A minibinder against the archaeal hydrogenase maturation peptidase HycI

The binder covered a surface of HycI made of two helical stretches and a neighboring loop. One stretch was largely polar, the other was rich in aromatic side chains, and the loop offered backbone groups for hydrogen bonding. The starting design, 63 residues long, met the target through its second and third helices and its C-terminal tail.

Target sequence: MKILMGIGNELRGDDAIGIYVAKNFKKKGWHVIQAGQVPEDFTSEIKKLRPELLVLVDAALMGLEPGEIRIVPVEKIPTVAFSTHGMPLSFFIHYVEDFVEKVVLIGIQPEQMEFGMKISPRVMKSAQWLLSILSEERWEEINTL

Starting binder: SEAQLRYMSRLFRGEVSPDFLEVLLFFIIKTLGREPTPEELEEYVAANLAYMRRQGRRFGYPR

This is the structural model for those sequences.
């Protein structure tokens, strides 16, 4: 079984994009977690489910054009700002790698993350593309950072 | 240990989950390569609180 975890803040424009992806993703064999800004609050749930794959989706400040999507290797996480509030995302990933064989971090470059704003059109379009890619498990279509 | 987790919980004023504490303690032990002292726990918690404040300013609610 596989887990999709959405990370973000629904009150801050494009920082909601990971939650949007999680809310709109549905596929047999997958469990969906809307983690908000604190994925580390869900480690017991992940352990209980024992997934073969954990996919994380979050807005990521990668220095790219808005809407760009990348798989972020764990070694590049320190060069990227993510929307997690509780602890650096790398702490969480290193912890879960101890009992989850494969962890994939997908970053979506935001256009704006101002309080009260909706998801921008470019980022929304990219998220909808990502939803189709995830549903069809076409991993080769996502560039690595 | 349970005592370390309980101490860390007090330093966070009970505002973080047990899962959160276990992840942070795992990071501390792995980074040090040994069990932390109480002073080291305080230092890592303080650093994490600073991280939480920075992320709250960038990604959280307005003050």
């Amino acid at each position: 079984m596989k887990i999709l975890m959405g990370i973000g803040n629904e009150l801050r424009g494009d920082d909601a994009i990971g939650i949007y992806v999680a809310k709109n993703f549905k596929k047999k064999g997958w469990h969906v977690i809307q983690a908000g800004q604190v994925p580390e609050d869900f480690t017991s749930e992940i352990k209980k489910l024992r997934p073969e794959l954990l996919v994380l989706v979050d807005a990521a400040l990668m220095g790219l054009e808005p809407g760009e999507i990348r798989i972020v290797p764990v070694e590049k996480i320190p060069t990227v700002a993510f929307s997690t509030h509780g602890m650096p995302l790398s702490f969480f990933i290193h912890y879960v790698e101890d009992f989850v064989e494969k962890v994939v971090l997908i970053g979506i470059q935001p256009e704006q993350m101002e309080f009260g704003m909706k998801i921008s059109p470019r980022v929304m379009k990219s998220a909808q593309w990502l939803l189709s890619i995830l549903s069809e498990e076409r991993w080769e279509e996502i560039n690595t950072l | 240990s349970e005592a370390q987790l309980r101490y860390m919980s007090r330093l966070f004023r009970g505002e973080v989950s047990p899962d959160f504490l276990e992840v942070l303690l795992f990071f501390i032990i792995k980074t040090l390569g040994r069990e932390p002292t109480p002073e080291e726990l305080e230092e890592y918690v303080a650093a994490n609180l600073a991280y939480m404040r920075r992320q709250g300013r960038r990604f959280g609610y307005p003050r």

All structures, and all verdicts on whether a change helped, hurt or maintained binding, were computed rather than measured. Each variant was made from the current lead, at first the starting design, and compared with it.

Met52→Tyr, in the binder's third helix, made binding far less likely by the model. Methionine had rested against target His85 and Gly86, whereas tyrosine found no stable partner. The binder shifted and its Asp19 lost a hydrogen bond to target Thr43, suggesting that the rigid ring did not fit against the loop.

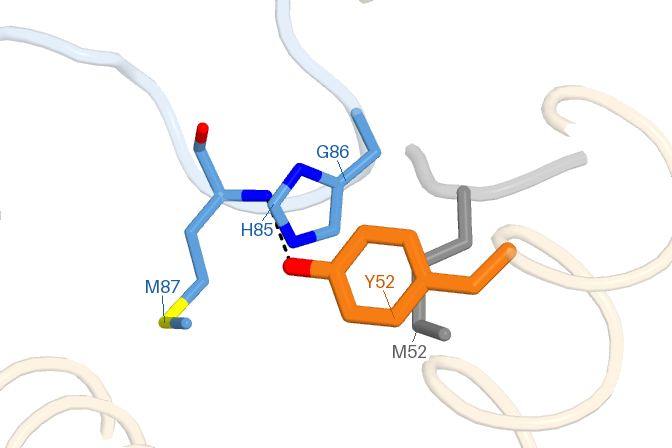
Met52→Tyr near target His85, Gly86 and Met87, with the old side chain in gray, the new one in orange and target residues in blue. Each close-up shows one of several predicted models, with close polar atoms joined by dashes; only those that persist from model to model count as bonds in the text.

Phe26→Tyr, in the second helix, left the predicted chance of binding about the same. The ring stayed against target Tyr95 and added contact and a hydrogen bond with target Asp98. That bond may only have repaid the cost of removing water from the polar groups, and the substitution was not kept.

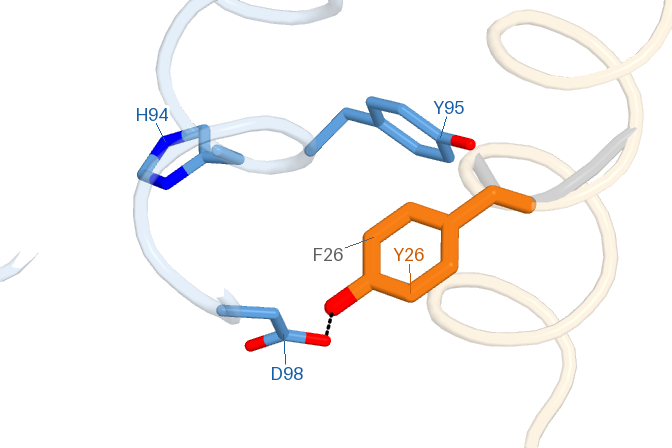
Phe26→Tyr beside target His94, Tyr95 and Asp98.

With Glu22→Asn, also in the second helix, the model rated the design less likely to bind. Both side chains only grazed target Tyr95, so local contacts explained little. The substitution removed a negative charge, and farther away binder Tyr51 lost its hydrogen bonds to target Thr84, either of which may have mattered.

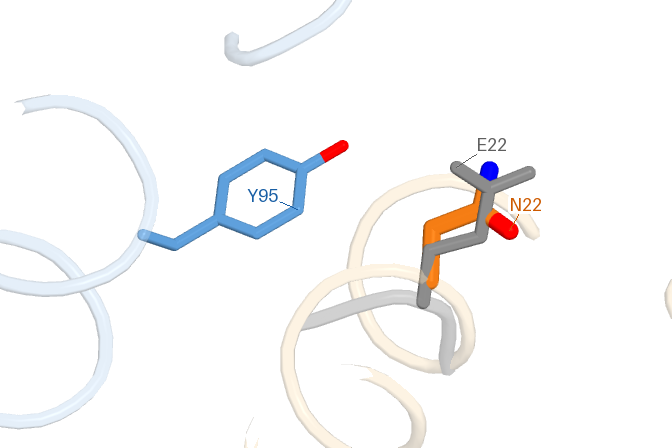
Glu22→Asn beside target Tyr95.

Pairing Phe26→Met with Tyr51→Phe, in the third helix, lowered the modelled likelihood of binding. Methionine preserved the contact with target Tyr95. Phenylalanine still lay on target Gly86, Met87 and Pro88, but gave up tyrosine's contact with His85 and its hydrogen bonds to Thr84 and the Met87 backbone. The missing hydroxyl was a plausible cause, although neither substitution was tried alone.

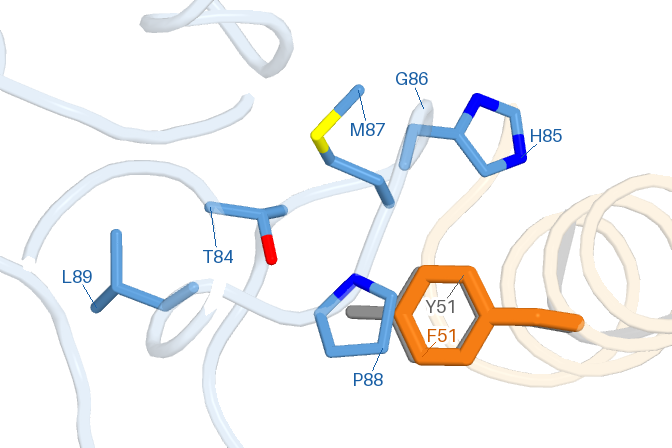
Tyr51→Phe along the target segment from Thr84 to Leu89.

The variant carrying Val23→Tyr, in the second helix, was far less likely to bind, by the model. Valine had nestled among target Glu40, Met87, Phe91 and Tyr95. With tyrosine the binder could not be placed reliably, probably because that space was too small for an aromatic ring.

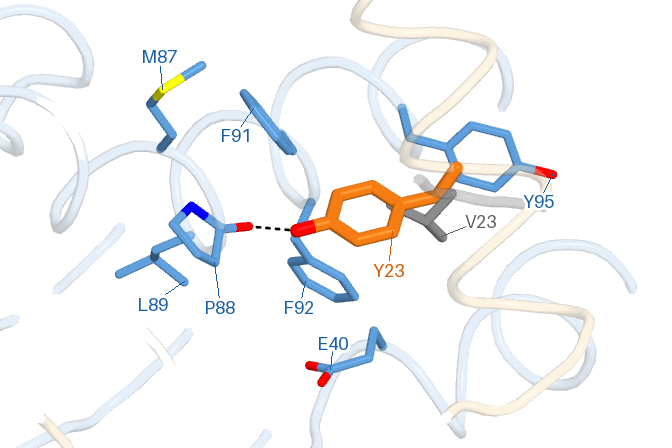
Val23→Tyr among target residues including Glu40, Met87, Phe91 and Tyr95.

Met52→His sharply reduced the predicted chance of binding. Histidine did not maintain methionine's contacts with target His85 and Gly86, and the binder moved. New salt bridges, from binder Glu22 to target Lys47 and binder Arg63 to target Asp15, apparently could not offset the packing lost here and along the second helix.

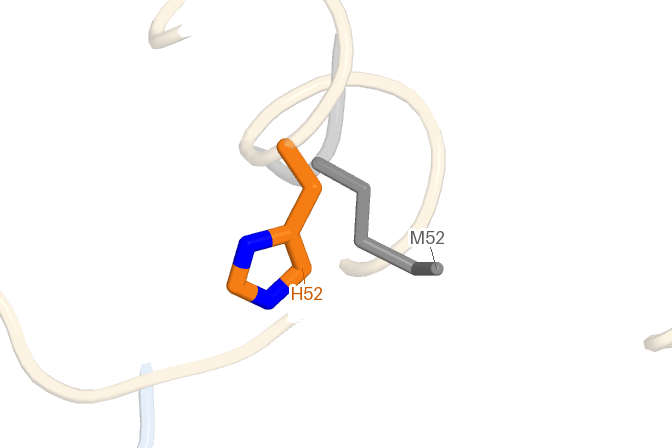
Met52→His, with the old binder laid onto the new pose and no target residue near enough to draw.

Under Gln55→Thr, in the third helix, the computed odds of binding fell steeply. Glutamine had hydrogen-bonded to the backbone of target Phe82 and Thr84, while the shorter threonine bonded to target His85 instead. In the tail, binder Phe59 also let go of target Asn9 and Met113. Reach seemed to matter here as well as polarity.

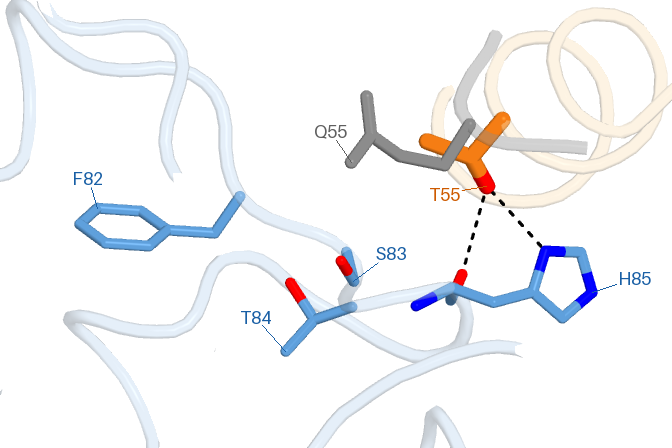
Gln55→Thr beside target Phe82, Ser83, Thr84 and His85.

The tail substitution Tyr61→Leu gave a design about as likely to bind as the current lead, by the model. Leucine retained the contact with target Leu11 and added one with Phe115. The aromatic ring therefore appeared dispensable, but with no clear gain, tyrosine stayed.

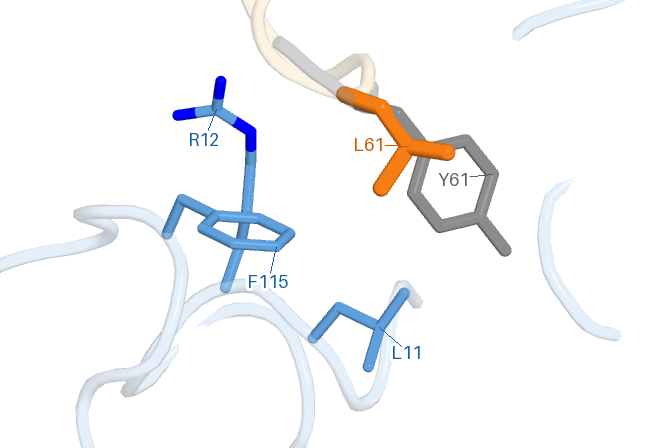
Tyr61→Leu near target Leu11, Arg12 and Phe115.

Next to it, Gly60→Val made binding much less likely in the prediction. The glycine backbone had hydrogen-bonded to target Arg12, but valine made no lasting contact and the binder changed position. Glycine can adopt backbone angles that a branched residue resists, and the tail may have relied on that freedom.

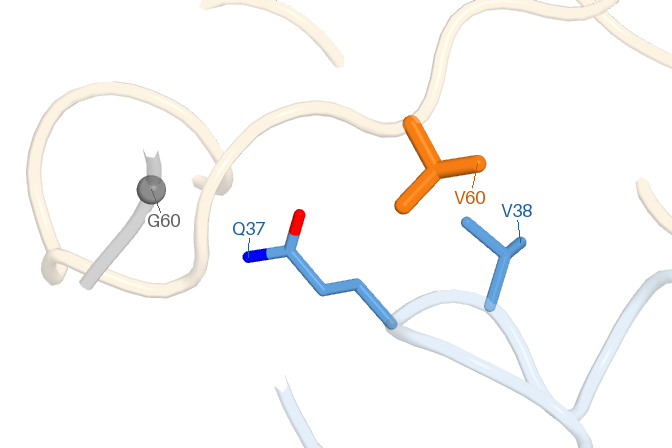
Gly60→Val near target Gln37 and Val38, with the old binder laid onto the new pose.

The model judged Met52→Leu far less likely to bind. Although hydrophobic, leucine lost the contacts with target His85 and Gly86, and the binder shifted as it had with tyrosine and histidine. Together, these variants suggested that the site suited methionine's slender, flexible chain better than a branch or a ring.

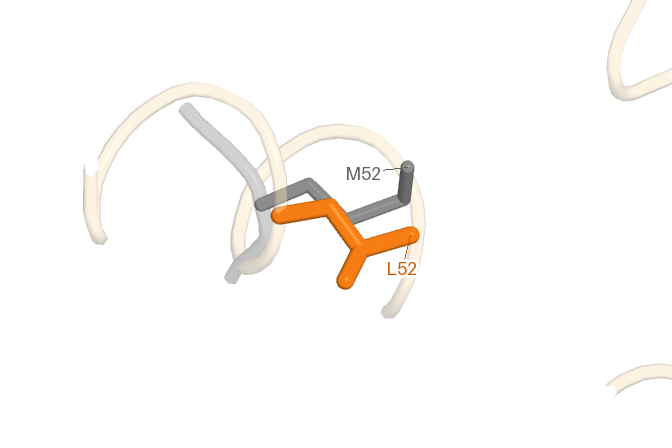
Met52→Leu, with the old binder overlaid on the new pose and no target residue close enough to show.

Phe26→His together with Gln55→Arg made the design more likely to bind, by the model. Histidine stayed against target Tyr95 and added a hydrogen bond to Asp98. Arginine, unlike threonine, preserved the bonds to the backbone of target Phe82 and Thr84, along with the packing against His85. Neither substitution could be credited alone, especially as a bond to Asp98 had brought no gain with tyrosine. Both were carried forward in the current lead.

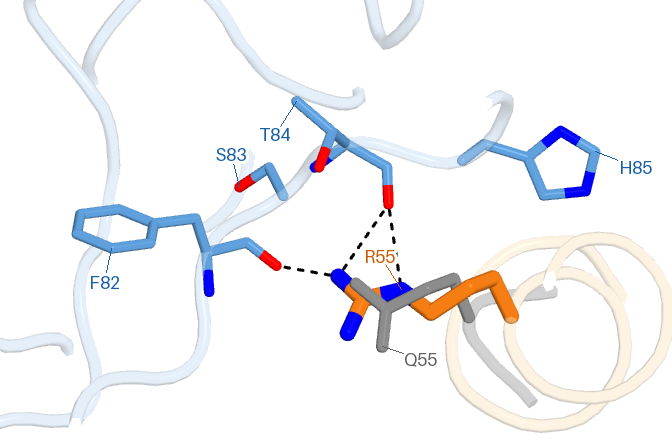
Gln55→Arg beside target Phe82, Ser83, Thr84 and His85.

Combining Lys30→Arg, in the second helix, with Tyr51→Ile lowered the predicted likelihood of binding. Arginine reached target His94, where lysine had had no regular partner. Isoleucine, however, touched only target Pro88, surrendering tyrosine's hydrogen bonds to Thr84 and its packing from His85 to Met87. That loss probably outweighed the new contact, though the effects were not separated.

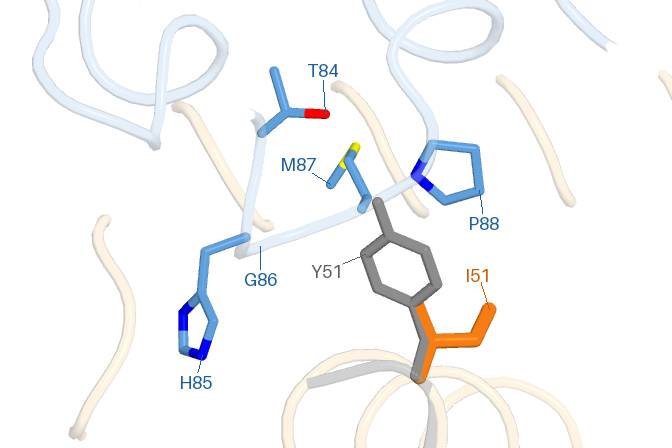
Tyr51→Ile along the target loop from Thr84 to Pro88.

A variant with His26→Phe and Tyr51→Phe was less likely to bind, according to the model. Binder Phe26 touched target Tyr95 and Asp98 without histidine's hydrogen bond. Binder Phe51 covered target His85 through Pro88 as tyrosine had, but could not bond to Thr84. With the packing intact, the decline pointed to the lost hydrogen bonds at one or both positions.

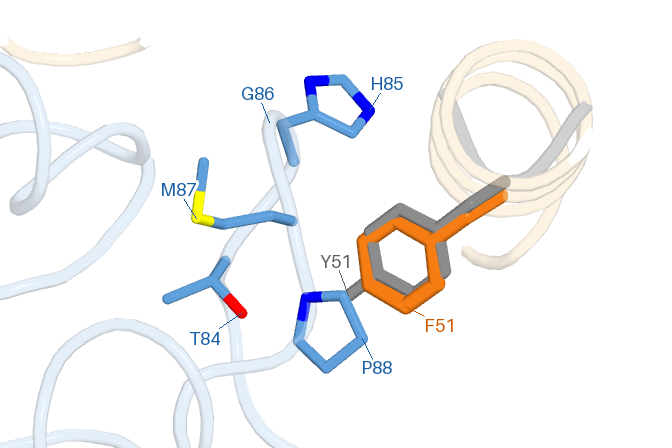
Tyr51→Phe along the target loop from Thr84 to Pro88.

Phe20→Tyr with Val23→Trp, both in the second helix, left predicted binding far less likely. The original residues had shared target Glu40 and Met87, with phenylalanine also touching Gly86 and valine Phe91 and Tyr95. No dependable arrangement of the complex emerged for the variant. Crowding at position 23 would match the earlier tyrosine result, but the added hydroxyl at position 20 could also have contributed.

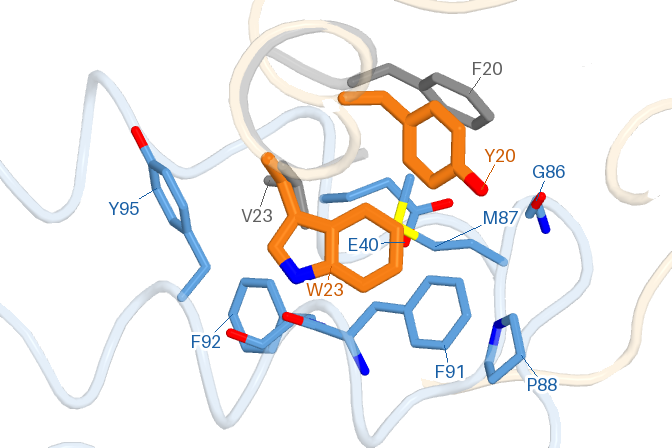
Phe20→Tyr and Val23→Trp laid onto the earlier design's pose, near target residues including Glu40, Gly86, Met87, Phe91 and Tyr95.

Phe20→Gln caused a large drop in the modelled chance of binding. Phenylalanine had spanned target Glu40, Gly86 and Met87. In a shifted pose, glutamine lay against target Val38, Glu40 and Asp41 instead, suggesting that the nonpolar ring had helped hold the binder against the Gly86–Met87 segment.

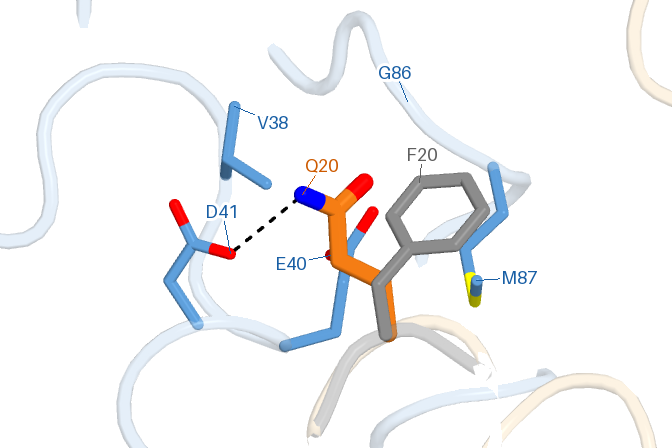
Phe20→Gln among target Val38, Glu40, Asp41, Gly86 and Met87.

With Phe27→His, in the second helix, binding became more likely by the model. Both rings leaned on target Phe91, so the local contacts did not explain the gain. The tail adjusted: binder Phe59 gained contact with target Ser83 and lost a backbone hydrogen bond to Arg12, while binder Tyr61 met target Met113. His27 joined the current lead.

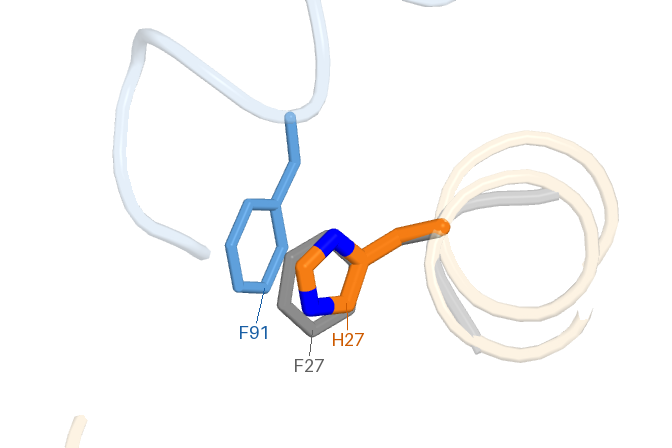
Phe27→His beside target Phe91.

Arg57→Phe, in the loop after the third helix, raised the predicted likelihood of binding. Arginine had made no persistent contact, whereas phenylalanine settled on target Val38, His85 and Gly86. Binder Phe59 lost contacts, including those with target Phe82 and Ser83, but burying the new ring presumably more than compensated. The substitution was kept.

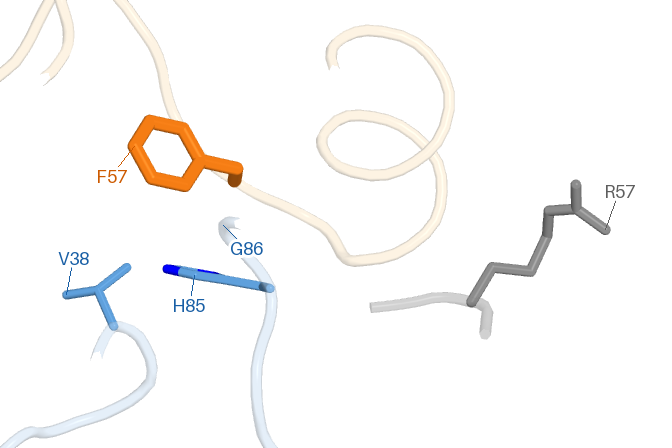
Arg57→Phe near target Val38, His85 and Gly86, with the old binder laid onto the new pose.

The best design thus carried Phe26→His, Phe27→His, Gln55→Arg and Arg57→Phe. By the model, it was far more likely to bind than the starting design, and its interface was predicted with confidence.

Final binder: SEAQLRYMSRLFRGEVSPDFLEVLLHHIIKTLGREPTPEELEEYVAANLAYMRRRGFRFGYPR

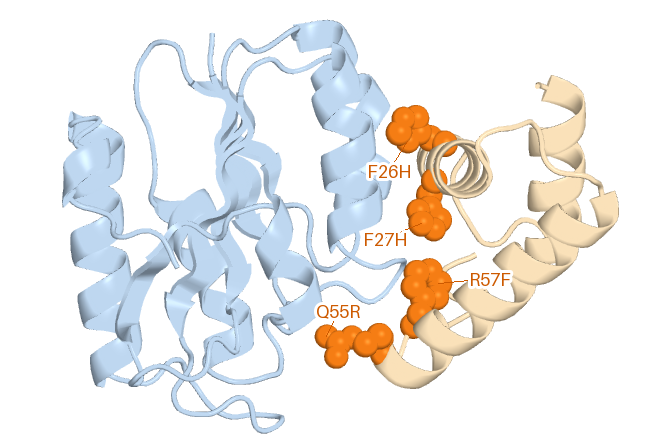
The final complex, with the target in pale blue, the binder in pale orange and side chains that differ from the start as orange spheres.

On the binder's second helix, the predictions favored a nonpolar ring at position 20 and a compact hydrophobic residue at 23, both against target Glu40 and Met87. Histidines suited positions 26 and 27, facing target Tyr95 and Phe91 respectively, though only His27 was shown to help on its own. Binder Ser17 and Asp19 supplied hydrogen bonds to the target's Asp41, Thr43 and Ser44, but were never varied.

Along the target loop from Phe82 to Pro88, the predictions favored a binder with tyrosine's ring and hydroxyl at 51, flexible methionine at 52, a long hydrogen-bond donor at 55 and phenylalanine at 57. They argued against glutamine at 20, asparagine at 22, large aromatics at 23, rings or branching at 52, a short side chain at 55 and valine in place of the tail's Gly60.